A histidine on an exposed loop is the landmark of this site, and the starting nanobody (VHH) surrounded it with both greasy and hydrogen-bonding side chains. The target was a cytochrome c domain-containing protein from Acidiferrobacter sp. SPIII_3, possibly just one domain of it. All structures and binding effects here were computed, so none should be taken as a laboratory result.

Target sequence: MAPPVAAPGQSANPKLVAAGRKLFMGGKIADHLPACMACHGATGRGLLPWFPRLAGQHQAYVIAQLQAFKDKTRTNDPHAIMRTVAGKLSTAQMTALAAYVHTL

Starting nanobody: DVQLVESGGGLVQPGGSLRLSCAASGDLSGVLLMGWYRQAPGKQRELVATIIIGGLLNYADSVKGRFTISRDNAKNTVYLQMNSLRPEDTAVYYCNAFIRRSLNYAVDYWGQGTLVTVSS

Here is the predicted structure of the unmutated complex.
């Protein structure tokens, strides 16, 4: 019954969510990592069919898909764009991004 | 309303070098990546090198260490420096731009291609 605003994940991990937001909105210039929102939109709604909706997605699923792109076991991305992006992400960065997009 | 014009292809001996250029014109707002693909006779078009917004580079394993993609933003031109060329690099090389046109779609633009022949 409780609304999503009380979800433990967002309130329990504010530092992690903030780290994820920074990466999502601005990328990391030192690594040439683009902002995720450039393709997925500022609200995480995506751009089908190429850039799926991330808003509200389960954290474990997001981490698994980013790892699959990095490992090249998921290869359905246009121009290898997500395989290239995920190749620059650490596990910590994947976890932070997953925590942030879950709050969207 | 985007044009991509490749140049720099030609005939070269194994071990030689070529530099391909792709001059882009038109409405370049929304570019997500630019890159080079190639298609050899009887084969499917394959990714050679891409540069993503922000500068992130990707190369096919077969060309790593030999090819370098770069971009001159002031000239809207993407380059492919090809060194240590091999006969298996023989192909038509196509410039690509992948551009977001709205919240709802993105479009691929392709050049006409430039032929690279590596033959002794």
């Amino acid at each position: 019954m409780a609304p999503p605003v009380a979800a433990p994940g967002q309130s329990a991990n504010p530092k992690l969510v903030a780290a994820g937001r920074k990466l999502f909105m601005g990328g990391k210039i030192a690594d040439h990592l683009p902002a995720c929102m450039a393709c997925h939109g500022a609200t995480g709604r995506g751009l089908l069919p190429w850039f799926p909706r991330l808003a509200g997605q389960h954290q474990a699923y997001v981490i698994a898909q980013l790892q699959a792109f990095k490992d090249k076991t998921r290869t359905n991305d246009p121009h290898a764009i997500m395989r290239t992006v995920a190749g620059k992400l650490s596990t910590a960065q994947m976890t932070a991004l997953a925590a942030y997009v879950h709050t969207l | 309303d985007v044009q991509l014009v490749e140049s720099g292809g030609g005939l070269v001996q194994p071990g030689g070098s070529l530099r391909l250029s792709c001059a882009a014109s038109g409405d370049l707002s929304g570019v997500l990546l630019m890159g080079w693909y190639r298609q050899a006779p009887g084969k499917q078009r394959e990714l050679v090198a891409t540069i993503i917004i922000g500068g992130l580079l990707n190369y096919a394993d077969s060309v790593k260490g030999r090819f370098t993609i770069s971009r001159d933003n002031a000239k809207n031109t993407v380059y492919l420096q090809m060194n240590s060329l091999r006969p298996e690099d023989t192909a038509v090389y196509y410039c690509n731009a992948f551009i977001r046109r709205s919240l709802n779609y993105a479009v691929d633009y392709w050049g006409q291609g430039t032929l690279v022949t590596v033959s002794s």

Numbering is sequential along each chain, with no antibody scheme applied. That histidine, target His79, met binder Leu33, Tyr37, Leu47, Phe98 and Asp108. CDR2 lay across target His32, Pro34, Ile81 and Thr84, while CDR3 covered target Trp50 and Phe51. Each variant was built on the incumbent, the best design so far, and compared with it. Edits always refer to the binder.

## Variant 1: CDR1 and CDR3

Leu33→Ser replaced a side chain resting on target His79, while Tyr105→Pro and Ala106→Arg changed residues lying against target Trp50. Computed binding held steady, and the starting design stayed.

Ser33 touched target Ile81 instead, Pro105 only grazed Trp50, and Arg106 found no lasting partner. Elsewhere, binder Phe98, Arg100 and Val107 picked up target Ile81, Phe51 and Trp50, respectively, which may have offset the losses.

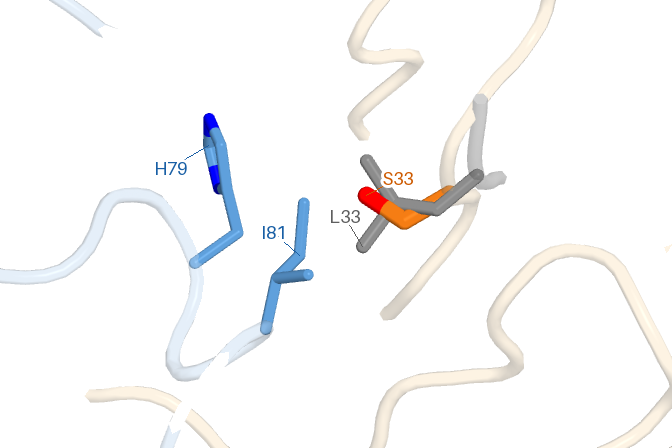
Leu33→Ser beside target His79 and Ile81, with the old side chain gray, the new one orange and target residues blue. Here and below, any dashes link polar atoms that lie close in one sampled model; a bond that most other predictions lack is treated as absent in the text.

## Variant 2: position 105

Tyr105→Arg, on its own, removed the ring that lay against target Trp50. This was predicted to boost binding, and the variant became the incumbent.

Arg105 merely brushed target Leu47 and Trp50. Binder Phe98 gained target Ile81, and binder Arg100 lost target Leu47. The tyrosine was evidently dispensable, but these contacts do not really explain the gain.

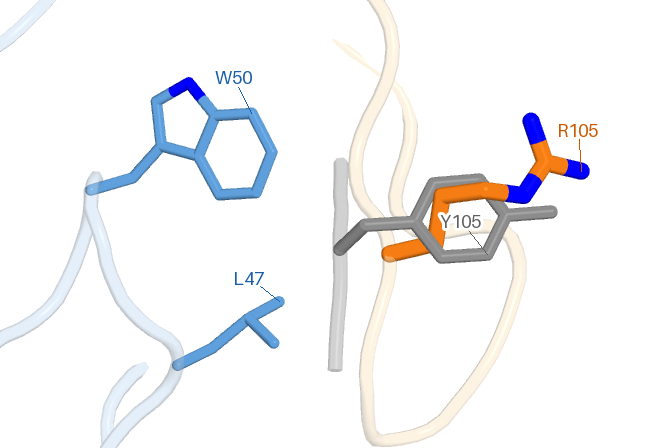
Tyr105→Arg with target Leu47 and Trp50.

## Variant 3: positions 33 and 108

Leu33→Tyr enlarged a residue now touching target His79 and Ile81, and Asp108→Asn neutralized a hydrogen-bond partner of His79. Computed binding went down sharply, so both edits were dropped.

The complex could not be placed reliably. Tyrosine may have been too bulky, or the histidine may have preferred a carboxylate to an amide; either could have been enough.

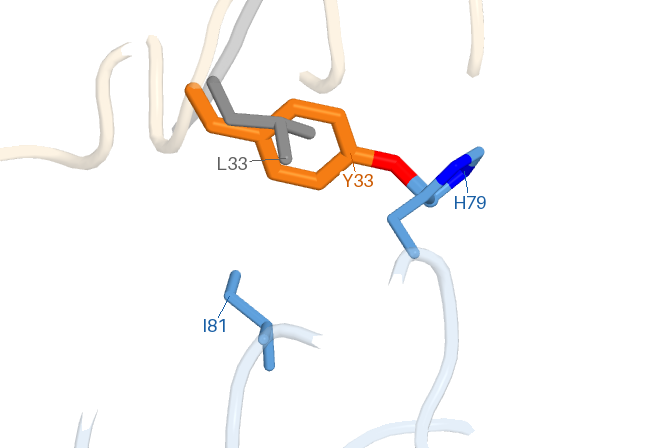
Leu33→Tyr with target His79 and Ile81.

## Variant 4: CDR2 and CDR3

Ile53→Leu altered a residue skimming target His32 and Pro34. With it came Asn96→Asp, at a hydrogen bond to target His79, and Arg105→Gln, at the fringe of target Leu47 and Trp50. Predicted binding was essentially unchanged, and the incumbent stood.

Leu53 settled on Pro34, Asp96 kept the hydrogen bond, Gln105 remained peripheral, and binder Arg100 regained target Leu47. Unless the edits offset one another, position 105 did not need a positive charge.

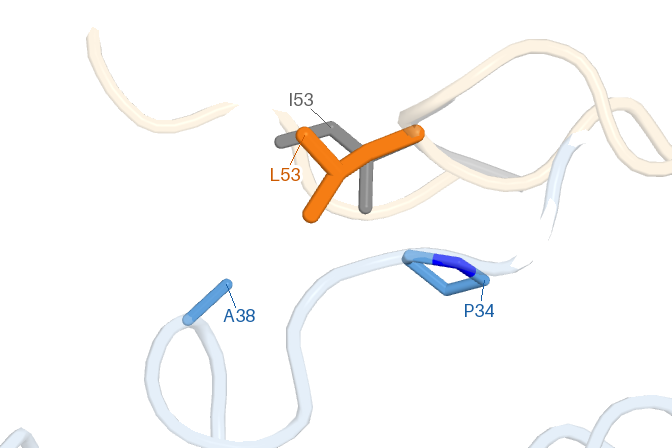
Ile53→Leu with target Pro34 and Ala38.

## Variant 5: position 54

Gly54→Ala added a methyl group where the binder's backbone hydrogen-bonded to target His32. Computed binding stayed level, and glycine was retained.

Ala54 preserved the bond and also leaned on target His32 and Pro34. There seemed to be room for a methyl, but little reward for it.

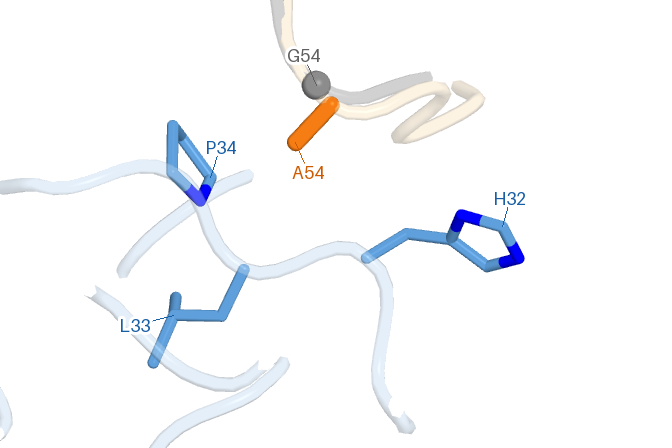
Gly54→Ala with target His32, Leu33 and Pro34.

## Variant 6: positions 52 and 104

Ile52→Leu reshaped a side chain sitting on target Ile81 and Thr84, and Asn104→Asp charged one that hardly reached target Leu47. Computed binding went up, and both edits were carried forward.

Leu52 now spanned target Pro34 and Ile81, and Asp104 formed a salt bridge with target Arg45, although binder Leu56 lost target Val85. Leucine branches farther from the backbone, which may have suited the gap between those nonpolar residues. The new charge pair could equally have been responsible.

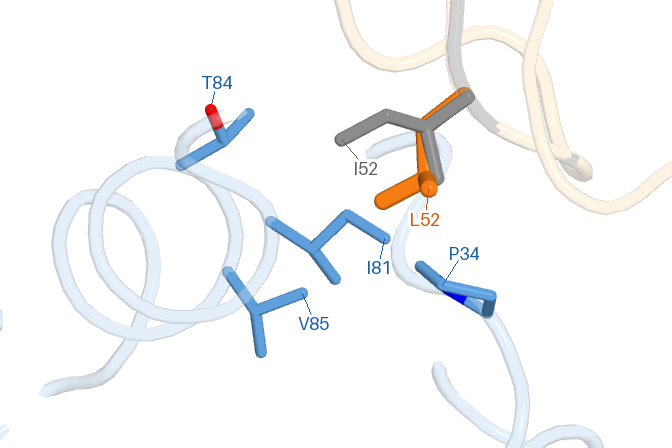
Ile52→Leu among target Pro34, Ile81, Thr84 and Val85.

## Variant 7: positions 32, 33 and 53

Leu32→Ile changed a contact with target Cys39 and Phe51, Leu33→Ile one with target His79 and Ile81, and Ile53→Met one with target Pro34. Together they were predicted to boost binding, giving a new incumbent.

Ile32 kept only Phe51, Ile33 kept its partners, and Met53 extended across Pro34 to target Ala38. Binder Leu56 gained target Leu33, binder Asp61 formed a salt bridge with target Lys72, and binder Phe98 lost Phe51. A closer hydrophobic fit, perhaps helped by methionine's flexible reach, was a plausible cause, though no edit was tested alone.

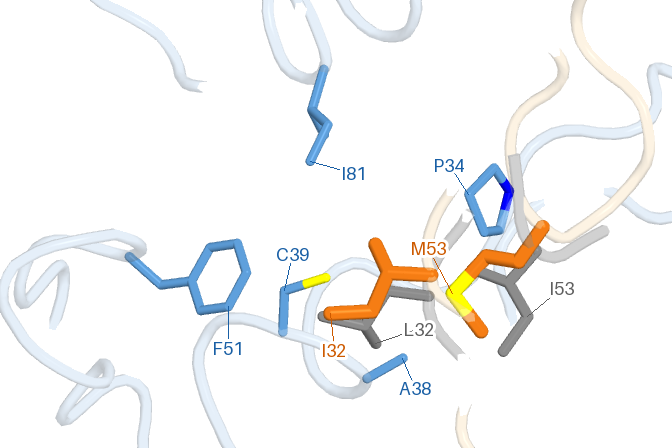
Leu32→Ile and Ile53→Met with target Pro34, Ala38, Cys39, Phe51 and Ile81.

## Variant 8: position 103

Leu103→Glu put a charge on a CDR3 residue that scarcely met target Leu47. It made no clear difference to computed binding and was not kept.

Glu103 was just as remote, while binder Phe98 recovered target Phe51. This position probably faced mostly solvent.

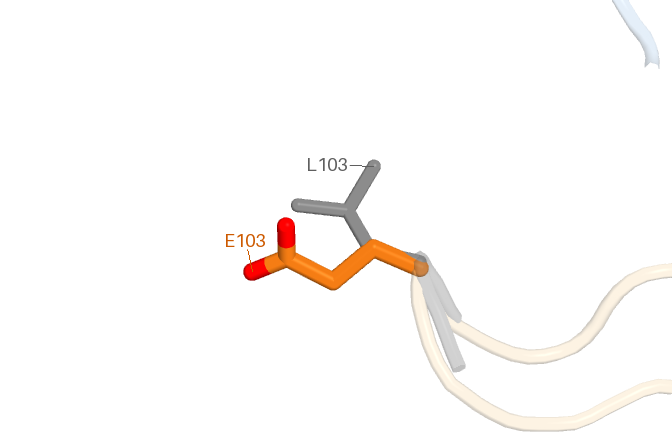
Leu103→Glu, with no target residue near enough to be drawn.

## Variant 9: position 58

Asn58→Asp turned an amide lying on target Thr84 into an acid of similar shape. The edit was predicted to diminish binding and was discarded.

Asp58 still lay on Thr84 and gained no salt bridge. The likely cost was partly shielding a charge from water without supplying a partner.

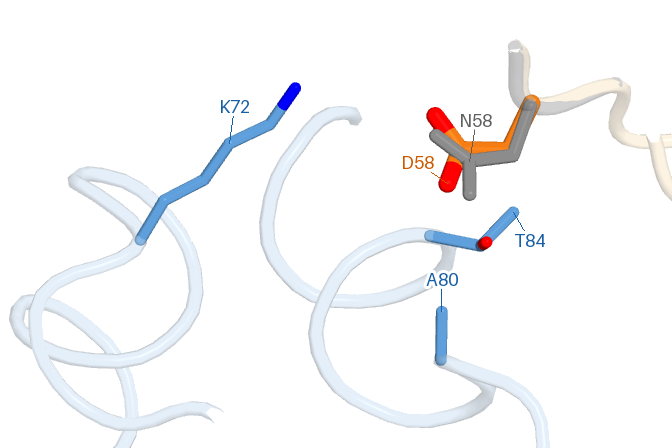
Asn58→Asp with target Lys72, Ala80 and Thr84.

## Variant 10: positions 55 and 57

Gly55→Asn and Leu57→Pro changed CDR2 residues in only glancing contact with target His32 and Thr84, respectively. Computed binding went down, leaving the incumbent in place.

The new residues made the same faint contacts, so the cause may have lain in the binder's backbone. Glycine eases tight turns, while proline restricts the chain and removes a backbone hydrogen-bond donor.

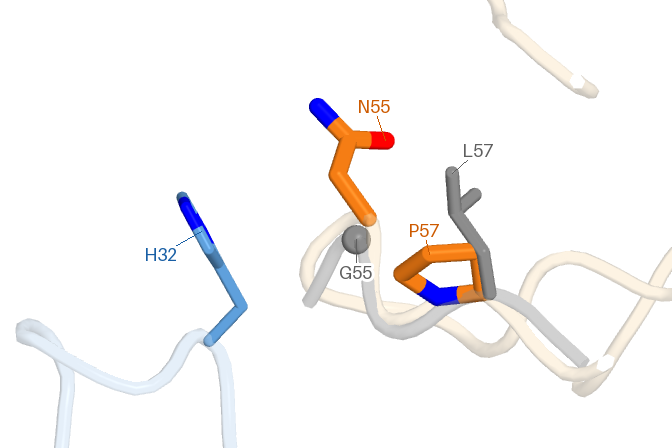
Gly55→Asn and Leu57→Pro near target His32.

## Variant 11: position 58 again

Asn58→Tyr placed a large, neutral ring at the contact with target Thr84. Predicted binding hardly moved, and asparagine stayed.

Tyr58 spread over target Lys72, Ala80, Arg83 and Thr84, yet the broader footprint earned nothing. Taken with the aspartate result, this suggested that the position tolerated bulk better than negative charge.

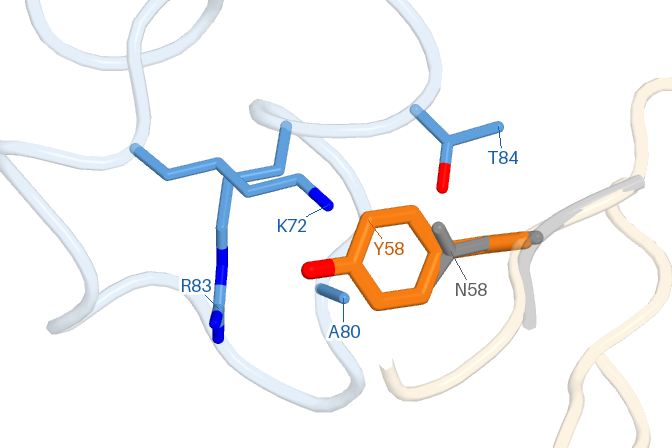
Asn58→Tyr with target Lys72, Ala80, Arg83 and Thr84.

## Variant 12: positions 50, 54 and 96

Thr50→Arg lengthened a residue just short of target His79 and Thr84. Gly54→Val added branching at the backbone bond to target His32, and Asn96→Met removed a hydrogen-bond partner of His79. The combination was predicted to diminish binding severely and was rejected.

No dependable binding mode emerged. Arginine could have crowded the histidine, valine could have strained the turn, and methionine could not replace the amide's hydrogen bond, but their shares were unknown.

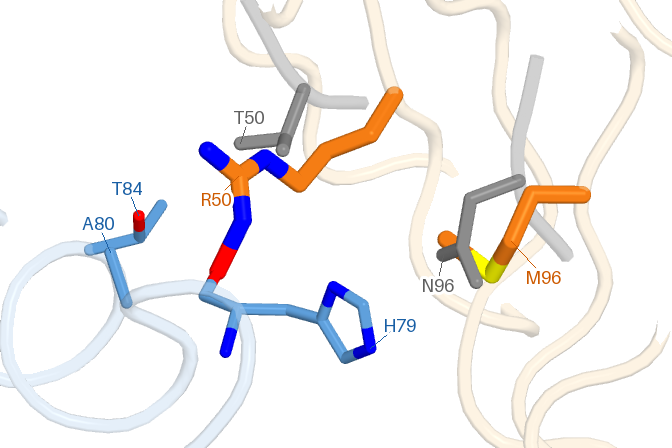
Thr50→Arg and Asn96→Met with target His79, Ala80 and Thr84.

## Variant 13: positions 33, 53 and 102

Ile33→Leu and Met53→Ile restored the starting residues at the contacts with target His79 and Ile81 and with target Pro34 and Ala38, respectively. Ser102→Thr changed a residue on the edge of target Leu47. Computed binding went down steeply, and the incumbent was kept.

Leu33 lost Ile81, Ile53 only skimmed target His32 and Pro34, and Thr102 had no consistent contact. This pointed to the value of Ile33 and Met53 as a pair, although the threonine could not be excluded.

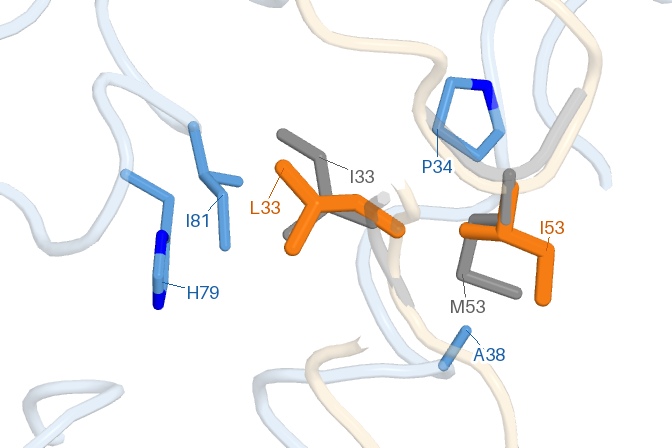
Met53→Ile and Ile33→Leu with target Pro34, Ala38, His79 and Ile81.

## Variant 14: positions 56 and 57

Leu56→Asp replaced a side chain nestled among target His32, Leu33, Thr84 and Lys88, while Leu57→Trp enlarged one that grazed Thr84. Computed binding went down by a wide margin, and neither edit survived.

The binder's placement became uncertain. Despite the nearby lysine, a short acid was probably a poor substitute for leucine's nonpolar surface, and the tryptophan may have added its own disruption.

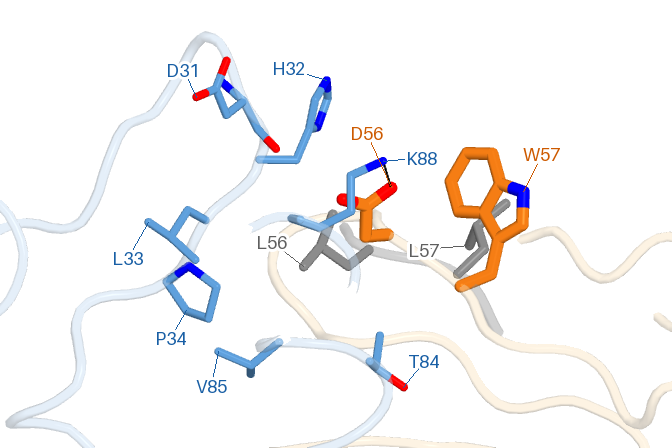
Leu56→Asp and Leu57→Trp with target residues including His32, Leu33, Thr84 and Lys88.

## Variant 15: positions 56, 102 and 108

Leu56→Tyr put a ring into that same niche between target His32 and Lys88. Ser102→Asp charged the marginal contact with target Leu47, and Asp108→Val removed a hydrogen bond to target His79. The set was predicted to diminish binding greatly, so it was set aside.

Again there was no trustworthy complex to inspect. Every variant that replaced Leu56 or Asp108 had fared very badly, hinting that both mattered, though each carried other edits.

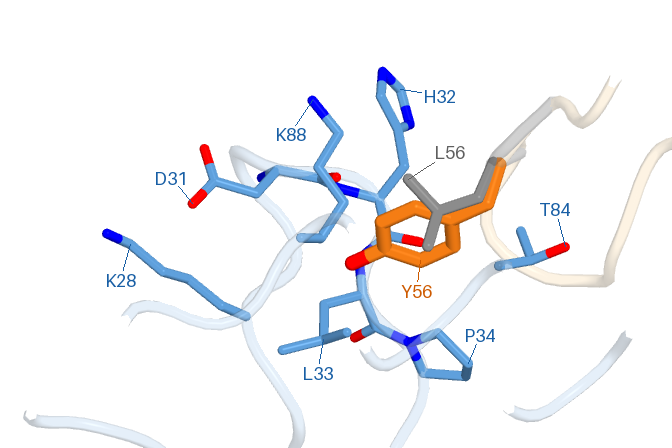
Leu56→Tyr, laid onto the earlier design's pose, with target residues including His32, Leu33, Thr84 and Lys88.

## Variant 16: positions 33 and 53

Ile33→Gln made the contact with target His79 and Ile81 polar, and Met53→Leu shortened the side chain covering target Pro34 and Ala38. Computed binding went down heavily, and the incumbent remained.

Gln33 hydrogen-bonded to the His79 backbone and still touched Ile81, and binder Phe98 regained target Phe51, but Leu53 fell short of Ala38. The new bond apparently could not repay the loss of nonpolar fit at one or both positions.

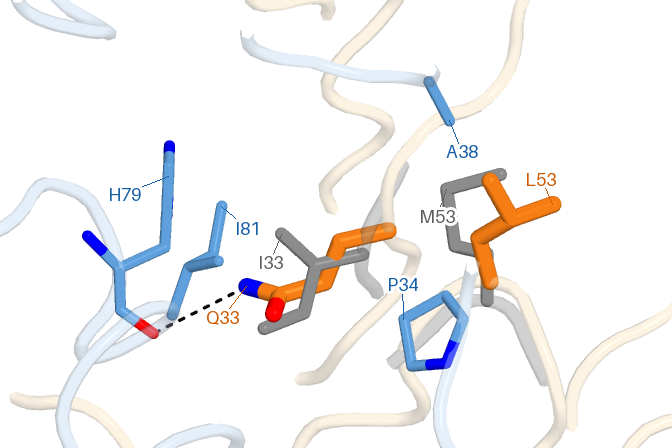
Met53→Leu and Ile33→Gln with target Pro34, Ala38, His79 and Ile81.

## What the target wants from a binder

The best design was variant 7, carrying Leu32→Ile, Leu33→Ile, Ile52→Leu, Ile53→Met, Asn104→Asp and Tyr105→Arg. Its predicted binding was far above that of the start, and its interface was modelled with confidence.

Final nanobody: DVQLVESGGGLVQPGGSLRLSCAASGDLSGVIIMGWYRQAPGKQRELVATILMGGLLNYADSVKGRFTISRDNAKNTVYLQMNSLRPEDTAVYYCNAFIRRSLDRAVDYWGQGTLVTVSS

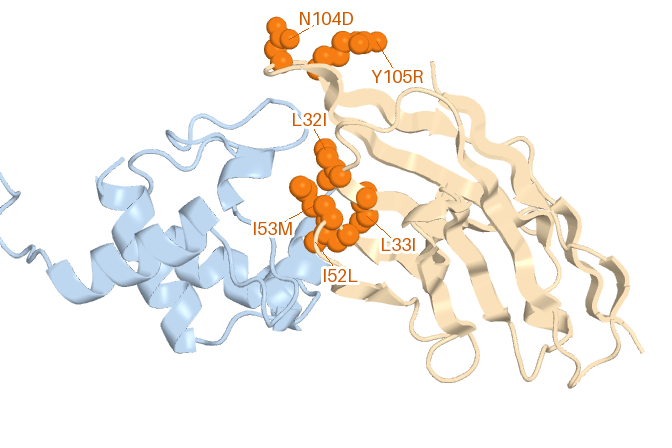
The final complex, with the target pale blue, the binder pale orange and side chains that differ from the start as orange spheres.

The predictions favored surrounding target His79 with hydrogen bonds from binder Tyr37, Asn96 and Asp108, and with nonpolar packing from binder Ile33, Leu47 and Phe98. Beside it, they favored closely fitted hydrophobic side chains: binder Leu52 between target Pro34 and Ile81, Met53 reaching target Ala38, and Leu56 against target His32, Leu33, Thr84 and Lys88. Most of this evidence came from combined edits.

Binder Ile32 covered target Phe51, Phe98 and Ala106 covered target Trp50, and Arg100 hydrogen-bonded to the backbone of target Ala38 and Cys39. At the rim, binder Asp61 paired with target Lys72, though binder Lys64 brought a like charge close by. The salt bridge from binder Asp104 to target Arg45 was not evident in the final model. Binder position 103 tolerated a charge, and 105 did better without its tyrosine.

The predictions argued against an acid at binder position 58 and, less specifically, against stiffening the CDR2 turn, replacing Leu56 or Asp108, losing the polar group at 96, or giving up the Ile33 and Met53 pair. Extra contact alone, as with Ala54 or Tyr58, brought no predicted gain.